The target was an OmpA family protein.

Target sequence: MHRRTLSLLALLPLLGACANLNRDPAAEPVRVVFFNEDSDTLDAPARAVVQSAAEAAARFSNVRVNVFGYAGPVGGAAFNRALSEERARHVSELLRQYGVPAERVFILGRGEVPFDMAPVESRRVEIRLATP

Starting minibinder sequence: DKIIIKILEEIEKELKKIRQDLYGQLLKYKDRPSEKAIPVKKLLYIVIKTIEIISRIIKKLKKALQ

Folding the sequences together gives this model.
């Protein structure tokens, strides 16, 4: 038998290695979840996005998951800074529940941010994958 | 009565998924303005406003059932 058994078994490790080596976490889409006014509660659509982010992060052996929280410009800077931090914290906690190691998750409350079309734009968390 | 509320909540949930996806798409154009962003931005505005309307209707219906 001239054909070697290596054709299928050898290709599987090579395909896996090439896929992992060539992937850039920063090429992942930015994932966004929205909140109601003065809320840090994650509804079902928001939880689905966070789960998708965790699944994407699991595809990398070395990844940084940045969690940026935002708040609207109304209600005082100190309150809105705290709200943006709490939103980011809740998303980060859910990422960890979905299996993202805590050392890979970084939180930044960005405080108040203006909106263009509607106030809901400022009531968000952005989940961005990056190289460490 | 409660059936109508459940239908509206399902529609709201689906619209919220679309809102999250469309906003994520717009973030790709934040540093690189493109005419391709214009229809996405218009659709996102419509989705945002539709959610606001549906949310108000749901709140009114739930209050009426108290």
């Amino acid at each position: 038998m001239h054909r070697r058994t290596l054709s299928l078994l050898a290709l599987l490790p090579l395909l896996g290695a090439c896929a992992n080596l060539n992937r850039d976490p920063a090429a992942e889409p930015v994932r966004v979840v929205f909140f109601n006014e003065d809320s840090d509660t994650l509804d079902a659509p928001a939880r689905a996005v966070v789960q998708s982010a965790a699944e994407a992060a699991a595809r990398f052996s070395n990844v940084r998951v940045n969690v940026f929280g935002y708040a609207g410009p109304v209600g005082g800077a100190a309150f809105n800074r705290a709200l943006s931090e709490e939103r980011a914290r809740h998303v980060s906690e859910l990422l960890r529940q979905y299996g993202v190691p805590a050392e890979r998750v970084f939180i930044l409350g960005r405080g108040e941010v203006p909106f263009d079309m509607a106030p809901v734009e400022s009531r968000r968390v952005e989940i961005r994958l990056a190289t460490p | 009565d409660k059936i109508i509320i459940k239908i509206l909540e399902e529609i709201e949930k689906e619209l919220k998924k679309i809102r999250q996806d469309l906003y994520g798409q717009l973030l790709k154009y934040k540093d690189r303005p493109s005419e391709k962003a214009i229809p996405v931005k218009k659709l996102l505005y419509i989705v945002i406003k539709t959610i606001e309307i549906i949310s108000r209707i749901i709140k009114k219906l739930k209050k009426a059932l108290q």

All structures and outcomes described here were predicted by computation, and none was measured in an experiment.

## Round 1: p.Arg19Tyr

The mutation p.Arg19Tyr, in the binder's first helix, was predicted to diminish binding greatly relative to the starting design, which remained the current lead. Arg19 had rested against target Phe34. Tyrosine can pair well with another aromatic ring, but this variant could not be placed reliably on the target. Arginine's flexibility or positive charge may have been needed.

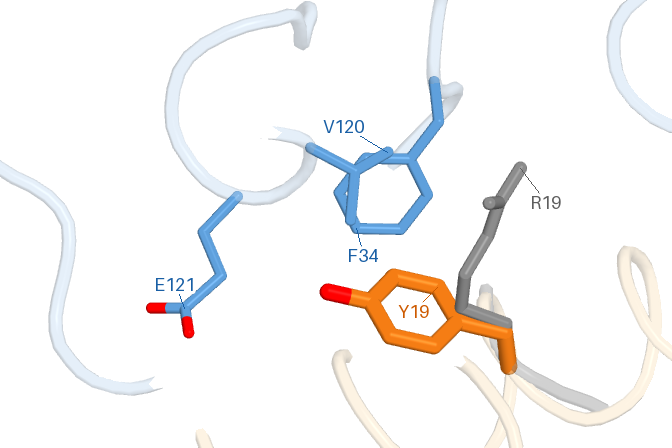
The p.Arg19Tyr variant overlaid on the earlier pose near target Phe34, Val120 and Glu121, with the old side chain gray, the new one orange and target residues blue. In every panel, a dashed line is a polar contact in that particular model; the text counts only contacts that most of the models share.

## Round 2: p.Arg19Ile and p.Gln20Asp

Together, p.Arg19Ile and p.Gln20Asp were predicted to diminish binding sharply, and neither was kept. Binder Gln20 had touched target Val32, Val33, Phe34, Pro45 and Val49, and hydrogen-bonded to the Pro45 backbone. The variant had no dependable binding mode. Burying aspartate's charge in such nonpolar surroundings was probably costly, although its effect could not be separated from the loss of Arg19.

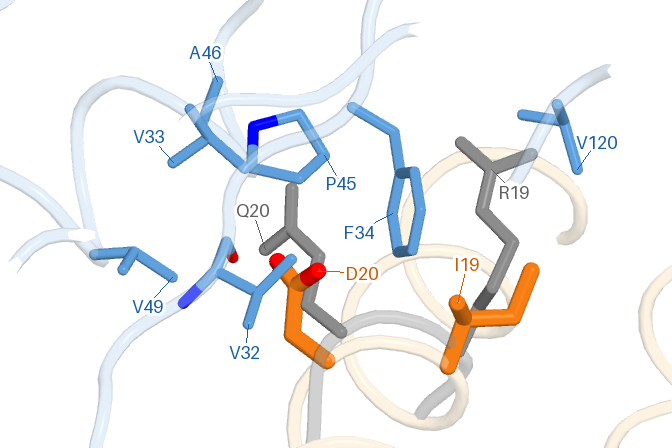
The p.Arg19Ile and p.Gln20Asp variant overlaid on the earlier pose, with target residues including Val32, Phe34, Pro45 and Val49.

## Round 3: p.Lys13Asp

The first-helix mutation p.Lys13Asp was predicted to boost binding greatly, and this variant became the current lead. Both lysine and aspartate lay against Pro45, in a target helix, so the contacts did not explain the gain. One possibility is that a negative charge eased repulsion within the lysine-rich binder.

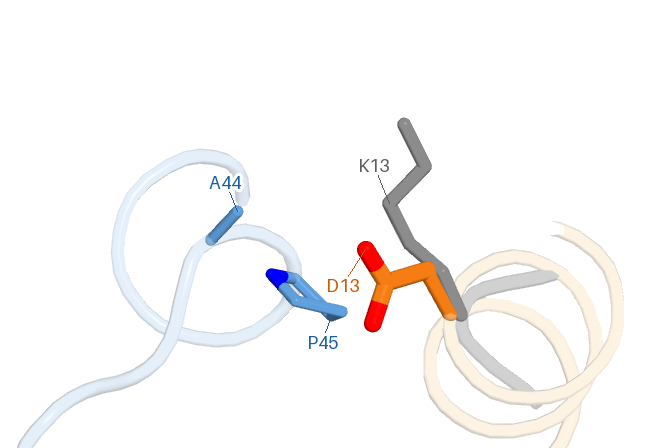
The p.Lys13Asp site beside target Ala44 and Pro45.

## Round 4: p.Gly24Leu

With p.Gly24Leu, predicted binding diminished steeply, so glycine stayed. In the binder's first helix, Gly24 had only grazed target Val30 and Val32. Leucine would match those valines chemically, yet no convincing complex emerged. The helix may have passed too close to the target here to leave room for a bulky side chain.

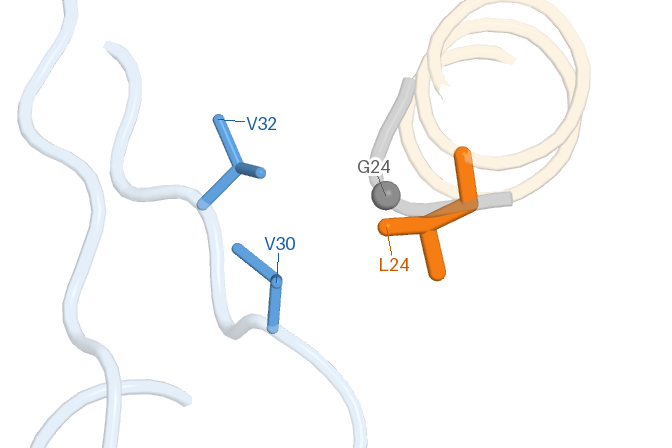
The p.Gly24Leu site with target Val30 and Val32.

## Round 5: p.Lys41Ser

In the binder's second helix, p.Lys41Ser was predicted to diminish binding severely and was set aside. Lys41 had formed a salt bridge with Asp116 and leaned on Met117, both in a target loop. Lysine suits such a pair because it carries a charged tip on a long hydrocarbon stem. Serine offers neither, which may explain why the variant's placement became uncertain.

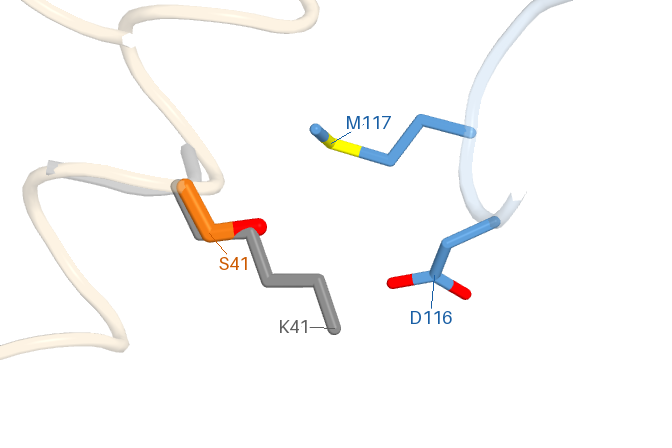
The p.Lys41Ser variant superimposed on the earlier pose beside target Asp116 and Met117.

## Round 6: p.Arg19Leu and p.Lys41Gly

Combining p.Arg19Leu with p.Lys41Gly was predicted to diminish binding greatly, leaving the current lead unchanged. The pair replaced the side chains that had met target Phe34, Asp116 and Met117, and gave no trustworthy arrangement of the two proteins. Glycine also tends to destabilize helices, but either mutation could have contributed.

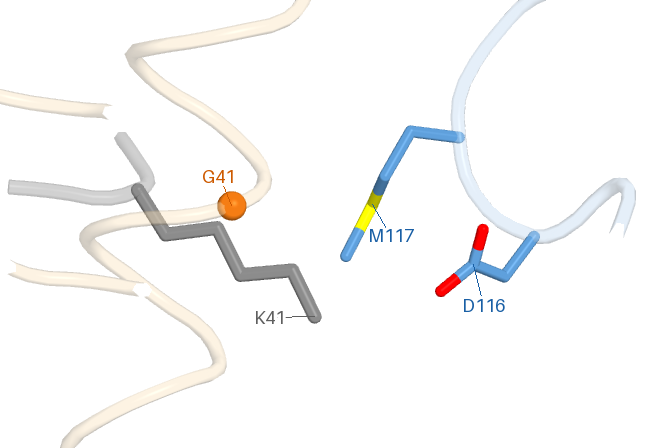
The p.Lys41Gly site facing target Asp116 and Met117.

## Round 7: p.Gln20Ala

The mutation p.Gln20Ala was predicted to boost binding, and it joined Asp13 in the current lead. Alanine gave up glutamine's hydrogen bond to target Pro45 and only brushed Val32, Phe34 and Val49. Further along the helix, binder Lys28 gained hydrogen bonds to the backbone of target Ala26 and Glu28, plus contact with Pro29. Meanwhile, binder Leu27 lost contact with target Val30, and binder Ile48 with target Ala118. A small nonpolar residue may have let the helix settle differently while sparing the cost of burying a polar amide.

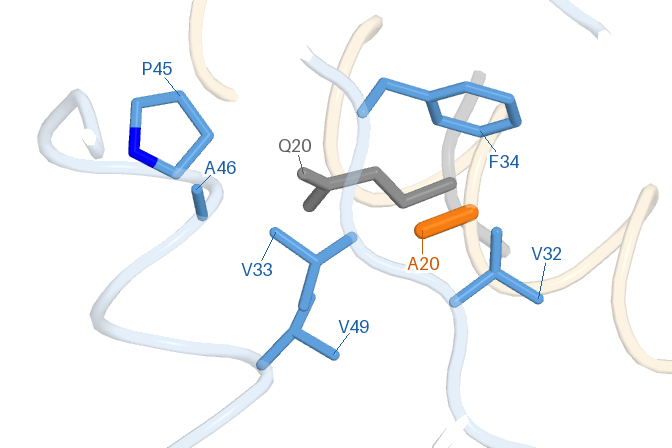
The p.Gln20Ala site among target Val32, Val33, Phe34, Pro45 and Val49.

## Round 8: p.Leu44Lys

Predicted binding was greatly diminished by p.Leu44Lys, in the second helix, and leucine was retained. Leu44 had nestled against target Met117, whereas lysine formed salt bridges with target Asp116 and Glu121. The binder's Leu27 and Ile48 contacts lost in round 7 returned, and the Lys28 contacts gained there disappeared. Charged groups must shed water to pair up, so the new bridges plausibly failed to repay the lost nonpolar contact and hydrogen bonds.

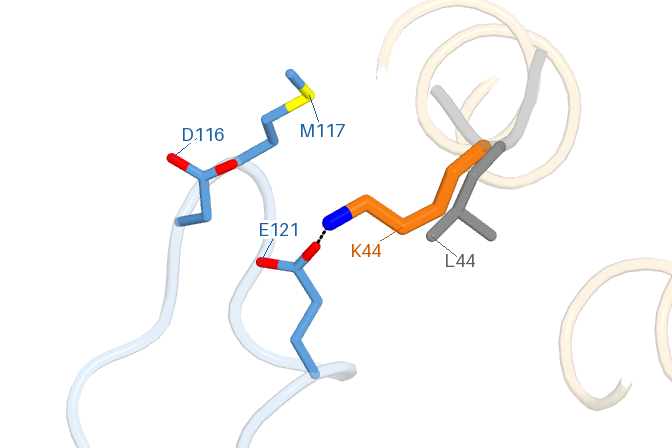
The p.Leu44Lys site with target Asp116, Met117 and Glu121.

## Round 9: p.Ala20Arg

Introducing p.Ala20Arg was predicted to diminish binding sharply, so the current lead kept alanine. Ala20 had sat just within reach of target Val32, Phe34 and Val49, and with arginine the binder found no well-defined position. A long, charged side chain was probably a poor fit for this hydrophobic patch.

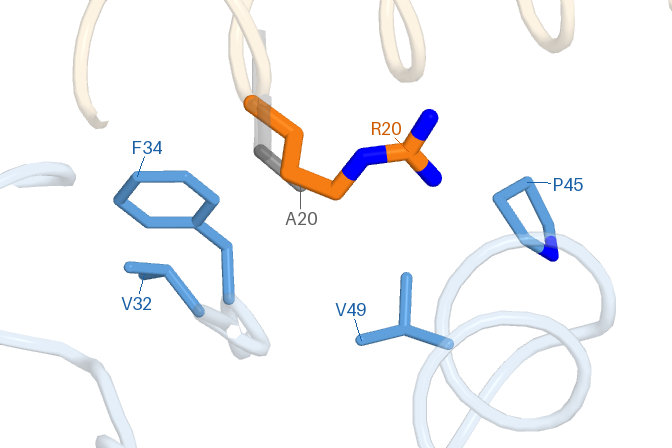
The p.Ala20Arg variant overlaid on the earlier pose near target Val32, Phe34, Pro45 and Val49.

## Round 10: p.Leu27Glu

Late in the first helix, p.Leu27Glu was predicted to diminish binding greatly and was not carried forward. Leu27 had lain against Glu126 on a target strand. Glutamate reached target Val30 and formed a salt bridge with Arg128, but also brought its negative charge close to Glu126. In addition, binder Lys30 approached the similarly charged target Arg128, and binder Lys28 lost its backbone hydrogen bonds and its contact with target Pro29. These repulsions and losses apparently outweighed the new bridge.

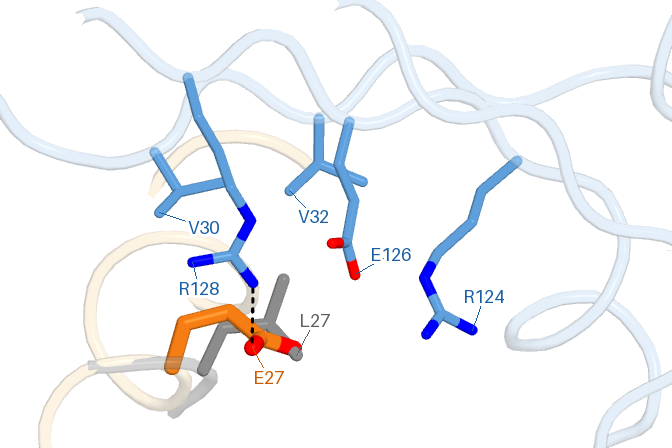
The p.Leu27Glu site with target residues including Val30, Glu126 and Arg128.

## Round 11: p.Lys16Asn

The first-helix mutation p.Lys16Asn was predicted to diminish binding, and lysine stayed. Asparagine preserved the contact with target Pro45 but lost the salt bridge to Asp43, in the adjoining loop. No other contacts shifted, which suggested that the charge pair itself was useful.

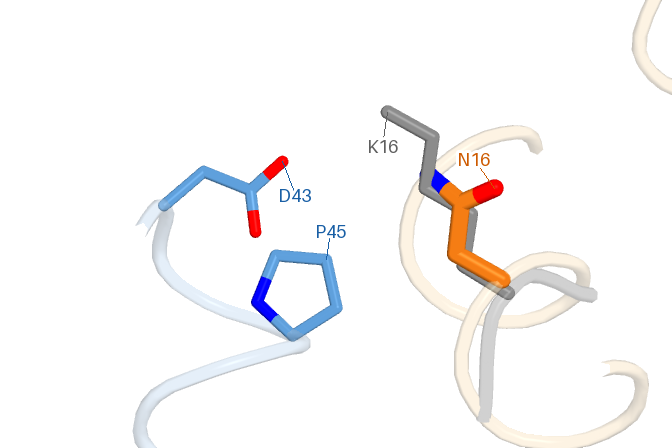
The p.Lys16Asn site beside target Asp43 and Pro45.

## Round 12: p.Ile48Tyr

In the second helix, p.Ile48Tyr was predicted to leave binding essentially unchanged, and the current lead stood. Isoleucine had touched target Val120. Tyrosine also reached Met117, Ala118 and Glu121, hydrogen-bonding to the last. Elsewhere, binder Leu27 regained target Val30, while binder Asp31 lost a salt bridge with target Arg128. The gains and the loss may have cancelled out.

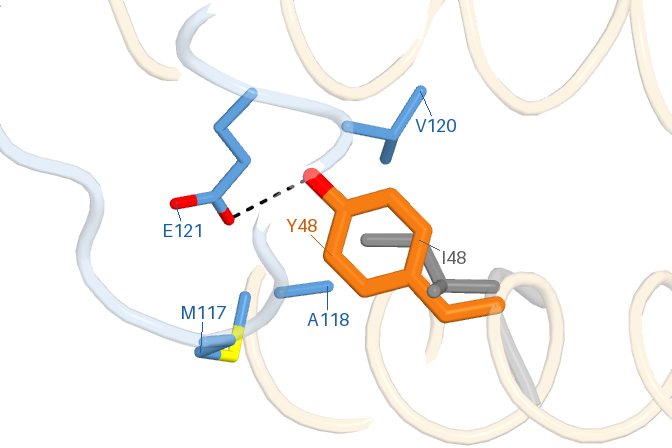
The p.Ile48Tyr site against target Met117, Ala118, Val120 and Glu121.

## Round 13: p.Arg19Glu and p.Lys28Tyr

When p.Arg19Glu and p.Lys28Tyr were made together, predicted binding diminished, and both were dropped. Glu19 still lay against target Phe34. Tyr28 made no lasting contact, whereas lysine had hydrogen-bonded to target Ala26 and Glu28 and touched Pro29 and Val30. Binder Ala20, Leu27 and Ile48 gained contacts with target Phe34, Val30 and Ala118, respectively, seemingly without making up the difference. This round alone could not apportion the effect between the mutations.

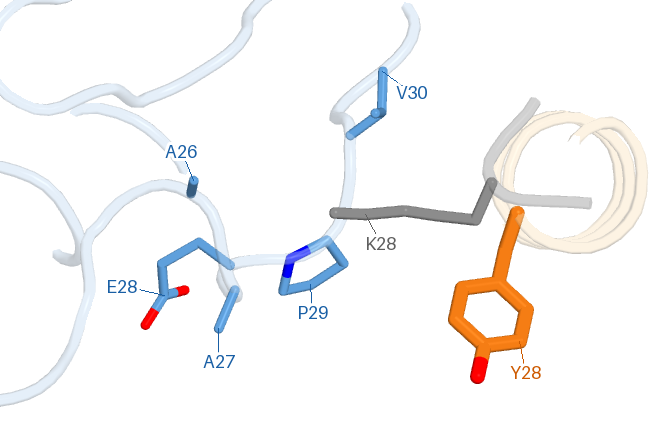
The p.Lys28Tyr site alongside target Ala26, Ala27, Glu28, Pro29 and Val30.

## Round 14: p.Arg19Glu

On its own, p.Arg19Glu was predicted to diminish binding severely, so Arg19 remained. Reversing the charge beside target Phe34 left no credible docked structure, perhaps because acidic target residues such as Glu121 favored a positive neighbor. The penalty had been smaller with p.Lys28Tyr also present, a difference the contacts did not explain.

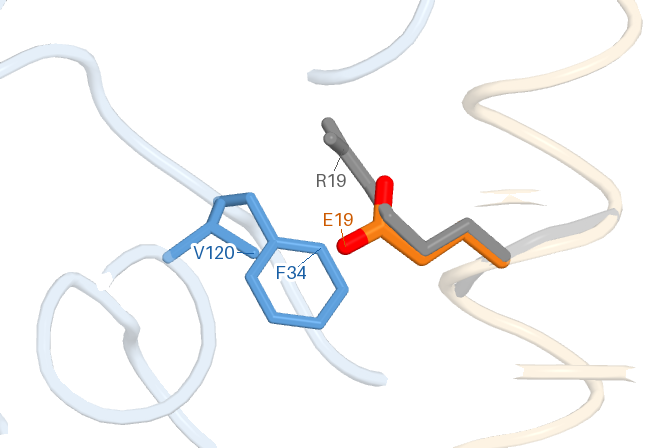
The p.Arg19Glu variant superimposed on the earlier pose near target Phe34 and Val120.

## Round 15: p.Ala20Glu and p.Glu52Arg

The pair p.Ala20Glu and p.Glu52Arg, one in each binder helix, was predicted to diminish binding greatly and was discarded. Ala20 had lightly touched the target's hydrophobic patch, and Glu52 had only skimmed target Ala118. The variant could not be positioned with confidence. Another charge at position 20 was a plausible cause, although a contribution from Arg52 could not be excluded.

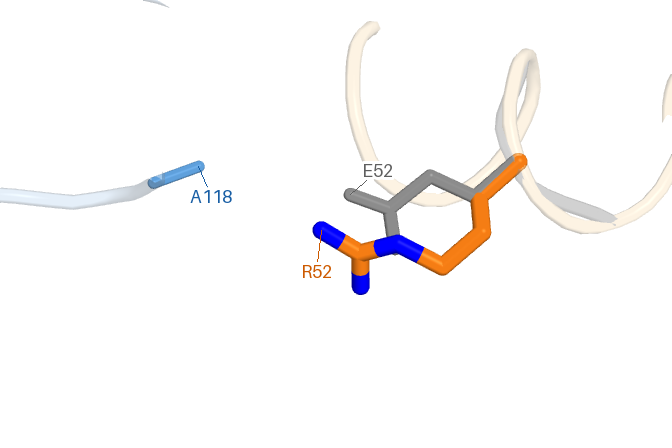
The p.Glu52Arg site, with the variant overlaid on the earlier pose, beside target Ala118.

## Round 16: p.Arg19His

With p.Arg19His, binding was predicted to diminish sharply, and the current lead again kept arginine. Histidine maintained the contact with target Phe34 and added Val120, while binder Ile48 shifted from target Val120 to Ala118. Touching Phe34 thus seemed insufficient. Like the other replacements at this position, histidine lacks arginine's reach and dependable positive charge, either of which may have mattered.

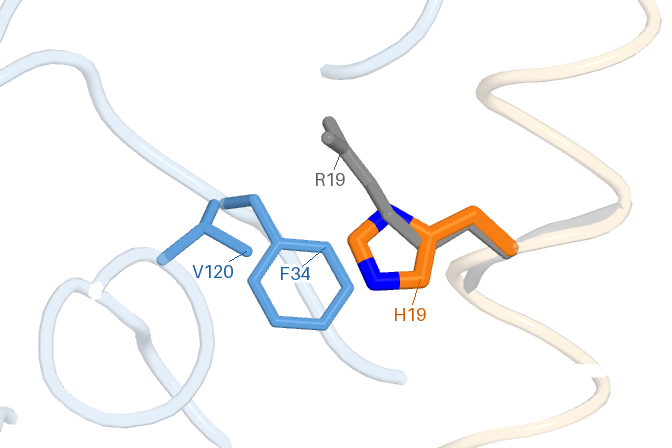
The p.Arg19His site with target Phe34 and Val120.

## Round 17: p.Lys17Leu and p.Asp31Glu

Made together in the first helix, p.Lys17Leu and p.Asp31Glu were predicted to boost binding, and both entered the current lead. Their partners did not change: residue 17 rested on target Pro45, and residue 31 formed a salt bridge with target Arg128. Leucine may have suited the nonpolar proline ring better, while glutamate reaches further than aspartate and favors helices more. Neither mutation was tested alone, so the gain belonged to the pair.

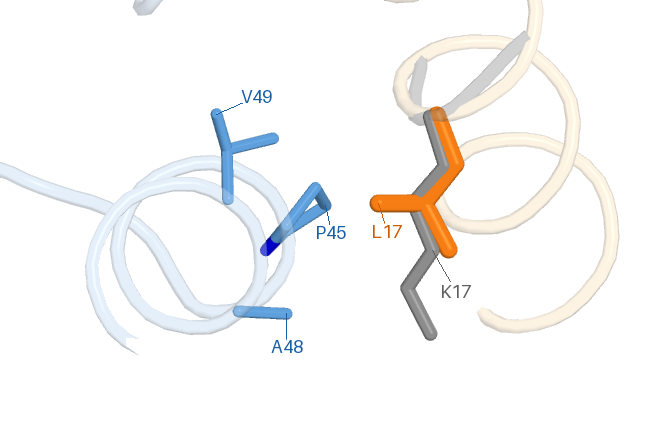
The p.Lys17Leu site near target Pro45, Ala48 and Val49.

## The best design and what the predictions favored

The best design overall carried p.Lys13Asp, p.Lys17Leu, p.Gln20Ala and p.Asp31Glu, which together were predicted to boost binding greatly over the starting design.

Final sequence: DKIIIKILEEIEDELKLIRADLYGQLLKYKERPSEKAIPVKKLLYIVIKTIEIISRIIKKLKKALQ

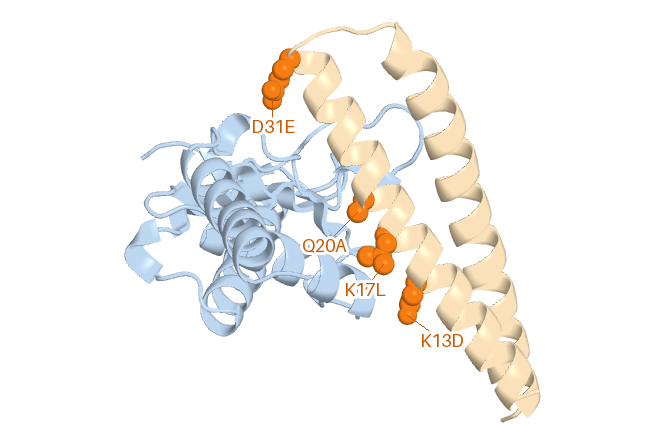
The whole final complex, with the target pale blue, the binder pale orange and the side chains that differ from the start as orange spheres.

Along the binder's first helix, the predictions favored Asp13 beside target Pro45, a positive Lys16 paired with target Asp43, and arginine at position 19 against target Phe34. Small residues, Ala20 and Gly24, suited the hydrophobic surface around target Val32. Binder Tyr23 was never varied, but its ring lay against target Val32 and Phe34, and it hydrogen-bonded to Glu121 and Arg124. The helix also presented nonpolar Leu27 to target Glu126, and the long hydrogen-bond donor Lys28 to the backbone of target Ala26 and Glu28. Nonpolar Leu17 and acidic Glu31 were favored as a pair.

On the second helix, the predictions favored a positive Lys41 opposite target Asp116 and a hydrophobic Leu44 against target Met117, which binder Tyr45 also touched. Position 48 accepted either isoleucine or tyrosine against target Val120.

The predictions argued against replacing binder Arg19, putting charge at position 20 or bulk at position 24, and removing the salt bridges of Lys16 or Lys41. They also disfavored trading Leu27 for glutamate or Leu44 for lysine, even though both exchanges created new salt bridges.